The binder, an antibody Fv, covered a patch of helices and adjoining loops on the Clp protease N-terminal domain-containing protein from Gammaproteobacteria. HC denotes the heavy-chain variable domain and LC the light-chain variable domain. Structures and binding effects alike were estimated by computation, and none has been tested by experiment.

Target sequence: MLRRLNPYCARAMEGAASLCQTRAHAEILPEHWLLKLLEQGEGDLTVLARRYEWDMDAIWQDLLNFLEKLPRSVRSRPQLSDSTQTLMQDAWLRASLAGEEQIRSIHLLMALVDRQSLVRCDGLWPLLTLGVS

Starting binder, HC then LC: VH: DVQLQESGPSLVKPSQTLSLTCSVTGDFISRSRRSWIRKFPGNRLEYMGYVLSSDRKFYNPSLKSRISITRDTSKNQYYLDLNSVTTEDTATYYCANLHRGYWGQGTLVTVSA VL: DIVLTQSPATLSVTPGNSVSLSCRASQSVGTSLHWYQQKSHESPRLLIKYANKRLSGIPSRFSGSGSGTDFTLSINSVETEDFGMYFCQQSFDGPFTFGGGTKLEIK

Here is the predicted structure of the unmutated complex.
């Protein structure tokens, strides 16, 4: 599954894992991955943010606040959460049905729009409303 | 220009439901988080709750089960219902888009017999 | 609930002088602290978001600083239109809360 990520999504996932280790979080949540995707500042998410005039400062700070509140555990290696695994599986299905060989950030975003329960951070509401327009 | 305007009764009797409407122009309520805030006599502000673009809601626990925030995207309006009011609910009520800094003008609601 | 304590409650100043308004949080709010101005008979106006990010259209004489529990709004060379109430607000944890306000008045 991880081998199906395009380079942009893969770098963000590596950053999410590193962030979990630094903060002593036991699981890599979709919110960790999204924070790193937004930090990179390129690709499909940047285009959508500009098109829909997302308040990127607010999204960024709300993600940081959510992650700051997560319980800390003394763990050696973080694991992918069930939500992150489901997100990746849903995104791969979208990429495959579109005839693509790799998961792009747009596939992740559309998977989130269709299964909004995968994220708990309320500050992600701009991403989750993408399909409404 | 984005404008928010509160409307509803200025006088409500104790035990009744306070119902307010926020009418929004120049922006779509379906695309952002929409909030209600109130200001008591003596300049104390209280954040009442919000509704997200996804229709998820957050209510201040101090309002318990008395509060409901709903919306009608076809009218570009959202609503506050506060049940079982007392004189302590007398305040100026604001609708707001806090992250953009847009506030309505406020409407004073007095709760008295 | 996170309590925001603003001091002083009232601040009297002669126009042209500079002032600092304090907001102290009962627990860390990171940088998720915002400043509002409210003049008589007007709705609140957002000045500074996230501790130090001035909104477009807000005069450069307004600035914010701090993180964690201690925050300051500074007004350099106060002008007559600056008199009114100032509130801080945290968005770190629900319910979001406001400070009790500082009244800025002419000396």
């Amino acid at each position: 599954m991880l081998r199906r990520l395009n380079p942009y999504c893969a770098r963000a996932m590596e950053g999410a894992a590193s962030l979990c280790q630094t903060r002593a979080h036991a699981e890599i949540l979709p919110e960790h991955w999204l924070l790193k995707l937004l930090e990179q500042g390129e690709g499909d998410l940047t285009v959508l943010a500009r098109r829909y005039e997302w308040d990127m400062d607010a999204i960024w700070q709300d993600l940081l606040n959510f992650l700051e509140k997560l319980p800390r555990s003394v763990r050696s290696r973080p694991q992918l959460s069930d939500s992150t695994q489901t997100l990746m599986q849903d995104a791969w299905l979208r990429a495959s049905l579109a005839g693509e060989e790799q998961i792009r950030s747009i596939h992740l975003l559309m998977a989130l729009v269709d299964r909004q329960s995968l994220v708990r951070c309320d500050g992600l509401w701009p991403l989750l409303t993408l399909g409404v327009s | 220009d984005v404008q928010l305007q509160e409307s509803g009764p200025s006088l409500v009797k104790p035990s009744q439901t306070l119902s307010l409407t926020c009418s929004v122009t120049g922006d779509f309520i379906s695309r952002s988080r929409r909030s209600w805030i109130r200001k008591f006599p003596g300049n104390r502000l209280e954040y009442m709750g919000y509704v997200l673009s996804s229709d998820r809601k957050f209510y201040n626990p101090s309002l318990k089960s008395r509060i409901s925030i709903t919306r009608d995207t076809s009218k570009n309006q959202y609503y506050l219902d506060l049940n079982s009011v007392t004189t302590e609910d007398t305040a100026t009520y604001y609708c707001a888009n806090l992250h953009r800094g847009y506030w309505g003008q406020g409407t004073l609601v007095t709760v008295s017999a | 609930d996170i309590v925001l304590t603003q001091s002083p409650a009232t601040l009297s100043v002669t126009p042209g002088n500079s002032v600092s308004l304090s907001c102290r949080a009962s627990q860390s709010v990171g940088t998720s602290l915002h400043w509002y101005q409210q003049k008589s008979h007007e709705s609140p106006r957002l000045l500074i978001k996230y501790a130090n990010k001035r909104l477009s259209g807000i005069p450069s004489r307004f600035s914010g600083s701090g993180s964690g529990t201690d925050f300051t709004l500074s007004i350099n060379s106060v002008e007559t239109e600056d008199f009114g109430m100032y509130f801080c607000q945290q968005s770190f944890d629900g319910p979001f809360t406001f400070g009790g306000g500082t009244k800025l008045e002419i000396k």

Residues were numbered sequentially along each chain, not by an antibody scheme. In the starting model, HC lay over target W125 and D122: S32, R33, L52 and H99 packed against W125, while Y50 and R56 bonded to D122. LC lay along a more polar helical face, where T31 and S32 hydrogen-bonded to target Q61 and N65, K49 and K53 paired with D55 and D57, and F92 and D93 met K69. The starting binder served as the first reference.

### HC H99N / LC R54S / LC F92Y

HC H99 packed on target D55 and W125. LC R54 had no steady contact with the target. LC F92 packed on N65, E68 and K69, and its backbone hydrogen-bonded to K69. With the starting binder as the baseline, the triple mutation was predicted to raise affinity for the target, and it became the reference. HC N99 kept only the W125 contact, and LC S54 still touched nothing steadily. LC Y92 held N65 and the backbone bond to K69, and added a hydrogen bond to E68. That bond, available to tyrosine but not phenylalanine, may have helped, but the three mutations were not separated.

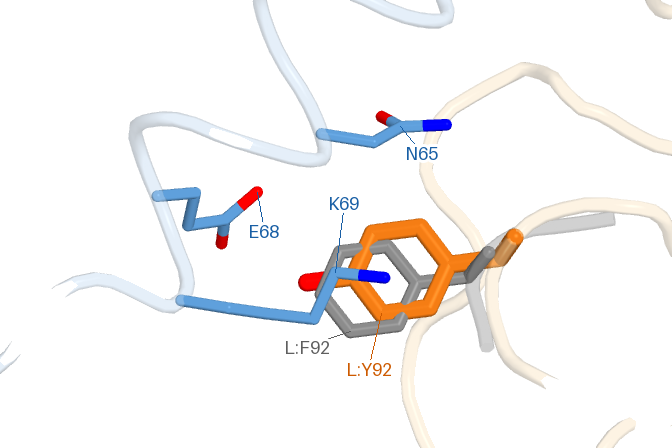
Close-up of LC F92Y with target residues N65, E68 and K69; the old side chain is gray, the new one orange and the target's residues blue. Each close-up shows one of several predicted models, with close polar atoms joined by dashes; some don't hold up in repeat predictions, and the text doesn't count them.

### LC S32D / LC Y92Q

LC S32 hydrogen-bonded to target N65. LC Y92 packed on N65 and E68, with a side-chain bond to E68 and a backbone bond to K69. Predicted affinity after the double mutation stood far below that of the reference, which was retained. The model could not place the variant reliably, so no new contacts can be described. A likely contributor was the negative charge of D32, introduced near an acidic stretch of the target; glutamine also lacked the aromatic ring of Y92.

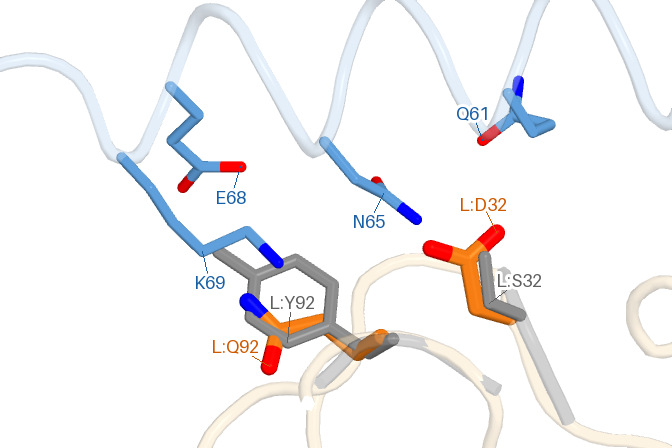
Close-up of LC Y92Q and LC S32D, laid onto the reference pose, with target residues Q61, N65, E68 and K69.

### HC R56H / LC Y92F

The side chain of HC R56 hydrogen-bonded to the backbone of target Q116, V119 and R120 and formed a salt bridge with D122. LC Y92 made the contacts described above. Variant HC R56H / LC Y92F -> predicted affinity loss, and a large one. The reference stood. Again the model gave no dependable placement. Histidine is shorter than arginine and carries less positive charge, so it probably served poorly beside D122, although the pairing left the share of each mutation open.

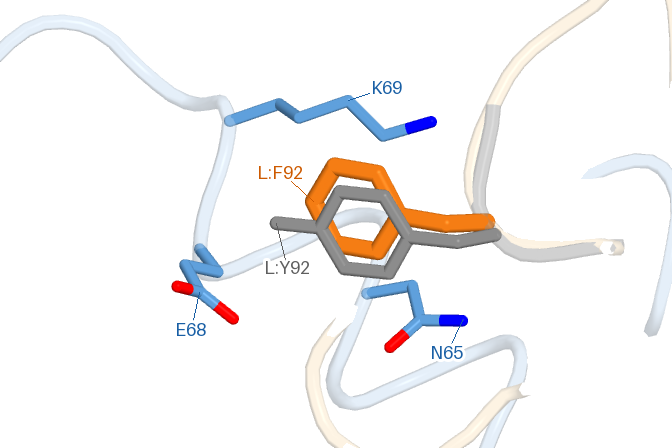
Close-up of LC Y92F with target residues N65, E68 and K69.

### LC G30S

LC G30 had no steady contact with the target. Computed LC G30S vs. the reference; outcome positive for binding. The variant became the new reference. S30 hydrogen-bonded to target Q61. As this was the only mutation, the predicted gain belonged to it, and the likeliest reason was the small polar side chain that glycine lacks.

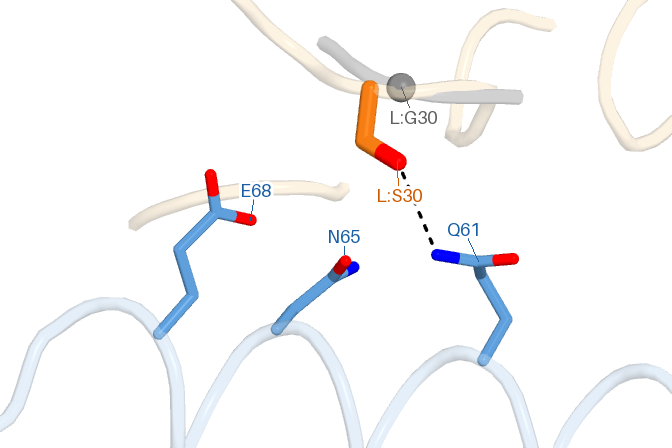
Close-up of LC G30S with target residues Q61, N65 and E68.

### HC S30T / LC S91G

HC S30 lay at the edge of the interface, lightly touching target T129 and V132, and LC S91 grazed N65. As a result of the two mutations, much affinity toward the target was predicted to be lost, and the reference did not change. HC T30 kept the same light contacts, while LC G91 lost its slight touch on N65. These small differences do not explain so large a predicted drop.

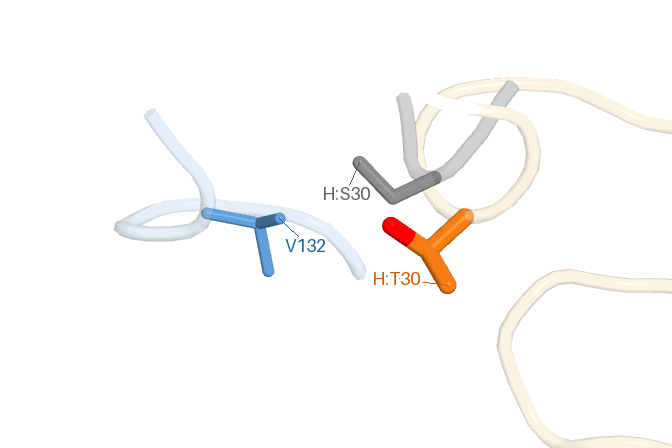
Close-up of HC S30T with target residue V132.

### HC F28S / LC T31K

HC F28 made no steady contact with the target, and LC T31 hydrogen-bonded to Q61. With both mutations in place, the complex was predicted to be more stable than the reference, and the variant was carried forward. HC S28 still had no steady contact, and LC K31 only skimmed Q61. Elsewhere, the side chain of HC R31 gained a hydrogen bond to the backbone of target V132, while LC K53 no longer packed on D57. The added positive charge of K31 may have suited this acidic face, but the gain cannot be assigned to either mutation.

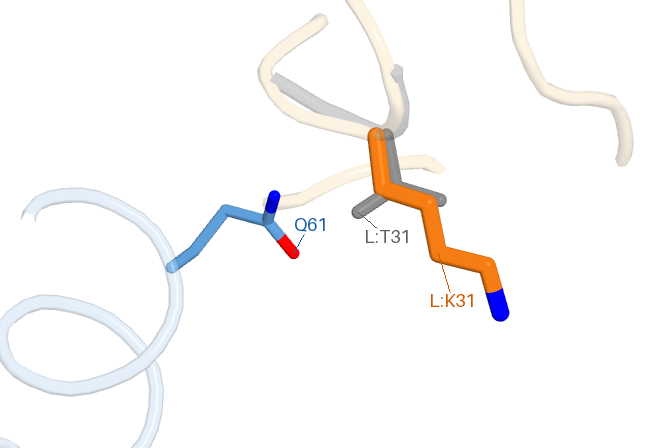
Close-up of LC T31K with target residue Q61.

### HC S30A / HC S54P

HC S30 lightly touched target V132, and HC S54 lightly touched Q116. With the LC K31 design as the baseline, this pair was predicted to raise affinity for the target, and it became the reference. The backbone of HC A30 hydrogen-bonded to W125. HC P54 had no steady contact, and HC R33 no longer packed on W125. Proline stiffens a loop, which may have helped, but the contacts do not settle which mutation mattered.

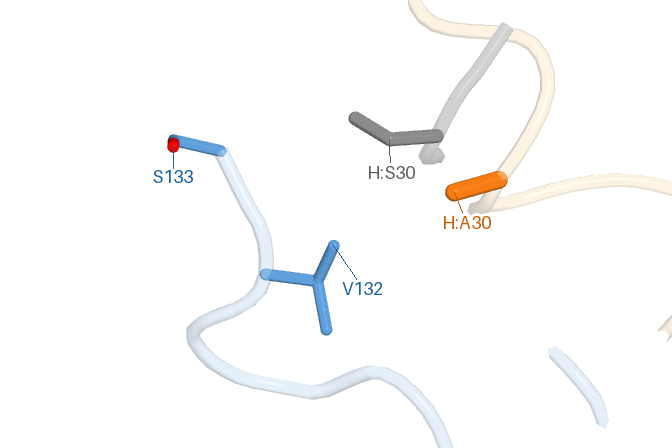
Close-up of HC S30A with target residues V132 and S133.

### HC R31N / HC R33N

The side chain of HC R31 hydrogen-bonded to the backbone of target V132 and packed on the same residue. HC R33 sat lightly against D62, D122 and G123. Predicted affinity after the double mutation stood far below that of the reference, which was kept. The variant had no reliable modeled placement. The probable reason was the loss of two positive charges, one of them beside acidic D62 and D122.

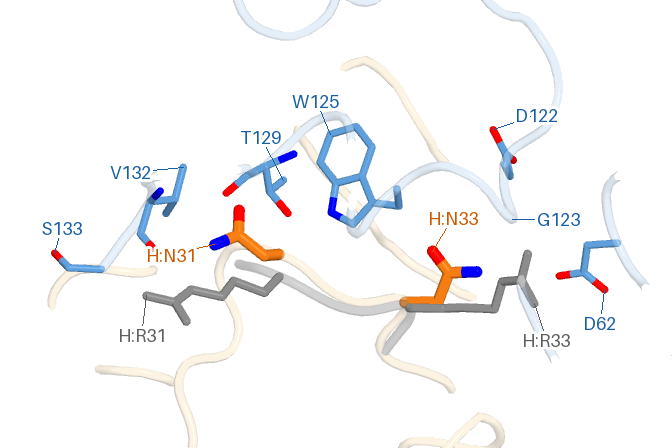
Close-up of HC R31N and HC R33N, laid onto the reference pose, with target residues D62, D122, G123, W125, T129, V132 and S133.

### HC S32R / HC L52G

HC S32 lightly touched target W125, and HC L52 packed on both D122 and W125. Variant HC S32R / HC L52G -> predicted affinity loss, again large, so the reference remained. HC R32 now packed on W125, as did HC R33, but HC G52 touched nothing steadily and HC Y50 no longer packed on D122. Removing the hydrophobic leucine side chain was the likely cost, one that the added arginine contacts did not offset.

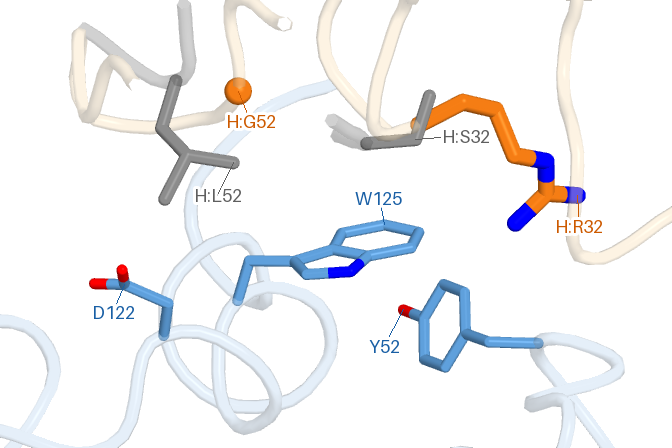
Close-up of HC S32R and HC L52G with target residues Y52, D122 and W125.

### HC Y50G / HC L52V / HC R100S

HC Y50 packed on target D122 and hydrogen-bonded to it, HC L52 packed on D122 and W125, and the side chain of HC R100 hydrogen-bonded to the backbone of E53. Computed triple mutation vs. the reference; outcome strongly negative for binding. The reference was unchanged. The model did not settle on a trustworthy arrangement. All three replacements were smaller than the side chains they displaced, which probably cost contact, but their separate effects are unknown.

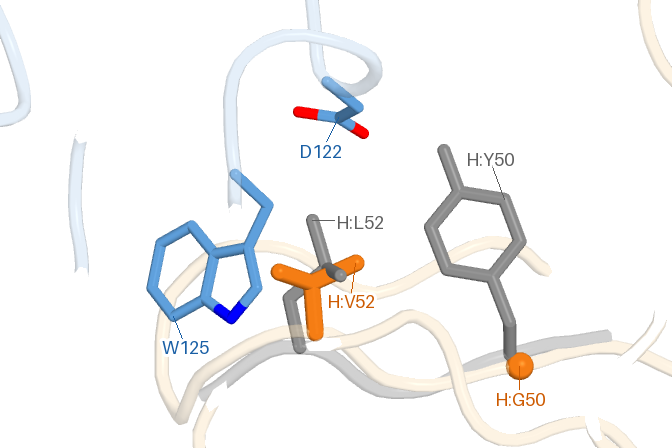
Close-up of HC L52V and HC Y50G, laid onto the reference pose, with target residues D122 and W125.

### HC S28G / HC Y50N

The side chain of HC S28 hydrogen-bonded to the backbone of target S133, and HC Y50 held D122 as before. As a result of the two mutations, affinity toward the target was predicted to be largely lost, and the reference stayed in place. Neither G28 nor N50 kept a steady contact, although HC R31 gained packing on T129. Asparagine is polar but smaller than tyrosine and not aromatic, which may explain why D122 was given up.

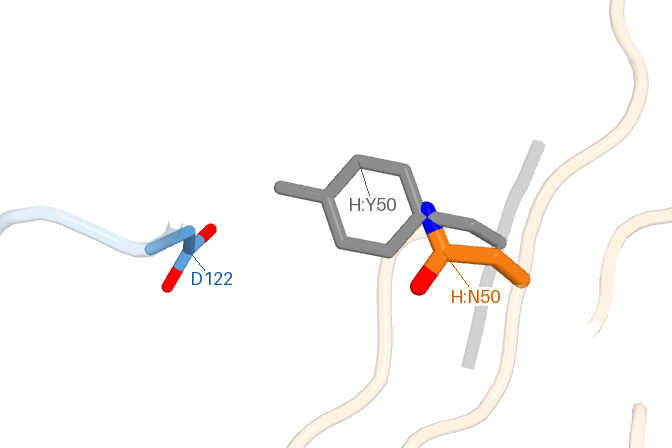
Close-up of HC Y50N with target residue D122.

### LC S32G / LC Y50H

LC S32 hydrogen-bonded to target N65, and LC Y50 packed on D57, A58 and Q61. With both mutations in place, the complex was predicted to be less stable than the reference, which was retained. LC H50 packed on the same three residues, but G32 lost the bond to N65 and LC S30 lost its bond to Q61. HC R33 gained a salt bridge with D62. Glycine has no side chain with which to replace the serine bond, a plausible cause of the predicted loss.

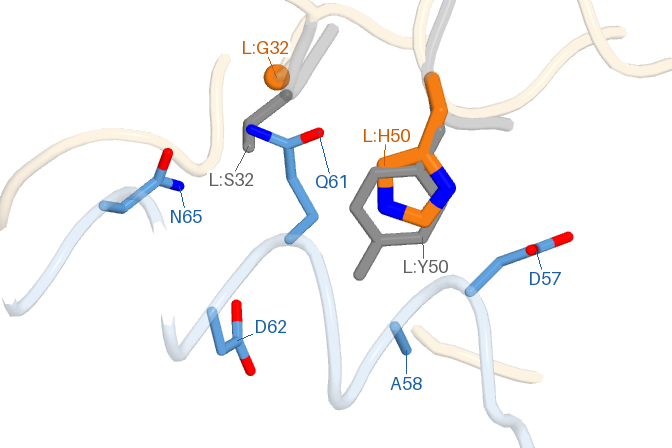
Close-up of LC Y50H and LC S32G with target residues D57, A58, Q61, D62 and N65.

### HC R33K / LC S30L / LC K53Y

HC R33 sat lightly against target D62, D122 and G123, LC S30 hydrogen-bonded to Q61, and LC K53 lightly touched D57. With the HC P54 design still the baseline, the triple mutation was predicted to lower affinity for the target by a wide margin, and the reference stood. No dependable placement emerged. Leucine cannot form the side-chain hydrogen bond that S30 made, a likely part of the loss, but the three effects were not separated.

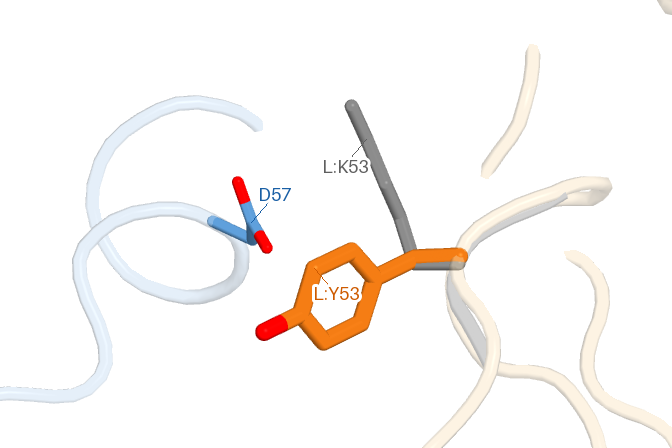
Close-up of LC K53Y, laid onto the reference pose, with target residue D57.

### HC A30S / LC Y92F

The backbone of HC A30 hydrogen-bonded to target W125. LC Y92 packed on N65, E68 and K69, with a side-chain bond to E68 and a backbone bond to K69. Predicted affinity after the double mutation stood about level with that of the reference, which was kept. HC S30 retained the backbone bond to W125. LC F92 retained the packing and its backbone bond but lost the one to E68, while HC R33 gained a salt bridge with D62. The new salt bridge may have offset the lost hydrogen bond.

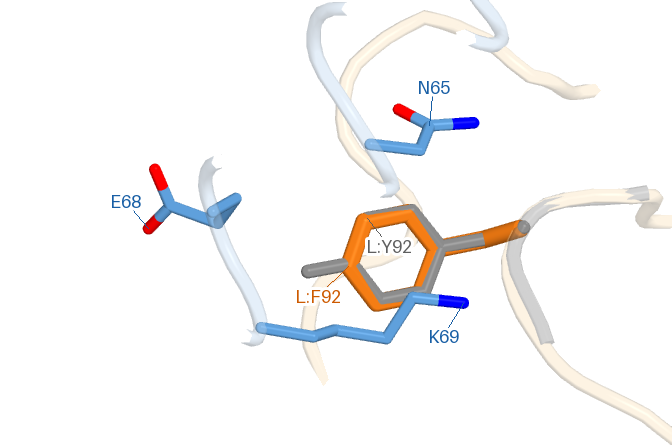
Close-up of LC Y92F with target residues N65, E68 and K69.

### Final design

The overall best was the design carrying HC S30A / HC S54P on top of the earlier accepted mutations. It was predicted to bind far better than the starting binder. It differed from that binder at HC F28S, S30A, S54P and H99N and at LC G30S, T31K, R54S and F92Y.

Final binder, HC then LC: VH: DVQLQESGPSLVKPSQTLSLTCSVTGDSIARSRRSWIRKFPGNRLEYMGYVLSPDRKFYNPSLKSRISITRDTSKNQYYLDLNSVTTEDTATYYCANLNRGYWGQGTLVTVSA VL: DIVLTQSPATLSVTPGNSVSLSCRASQSVSKSLHWYQQKSHESPRLLIKYANKSLSGIPSRFSGSGSGTDFTLSINSVETEDFGMYFCQQSYDGPFTFGGGTKLEIK

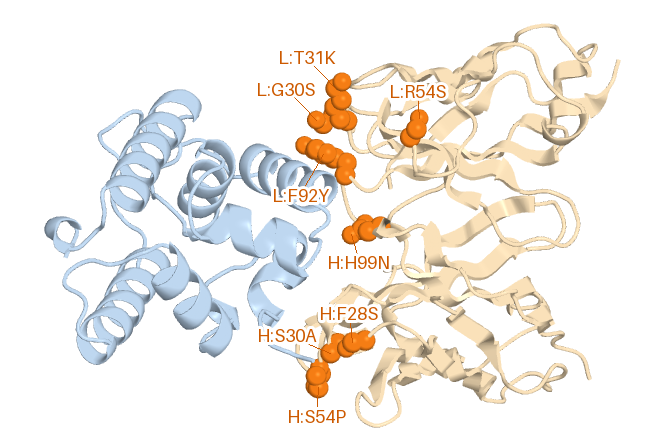
The whole final complex, with the target pale blue, the binder pale orange and the side chains that differ from the starting binder shown as orange spheres.

### What this target wants from a binder

On HC, the predictions favored a tyrosine at 50 to hold target D122 and a leucine at 52 to pack on D122 and W125. Variants that replaced either were predicted to be far worse, though always alongside other mutations. They also favored arginine at 31, 33 and 56, near the backbone of V132 and the acidic residues D62 and D122. Position 30 accepted serine or alanine at similar predicted affinity.

On LC, they favored small polar serines at 30 and 32, facing Q61 and N65; the benefit of S30 over glycine was the one effect isolated. Position 92 favored an aromatic residue. Tyrosine added a bond to E68, yet phenylalanine was predicted to do about as well in the final background. Lysine at 31 and 53 suited the acidic face, with the evidence again coming from combined mutations.

The predictions advise against shortening the HC side chains that reach D122 and W125, removing positive charge near D62 and D122, or placing negative charge at LC 32.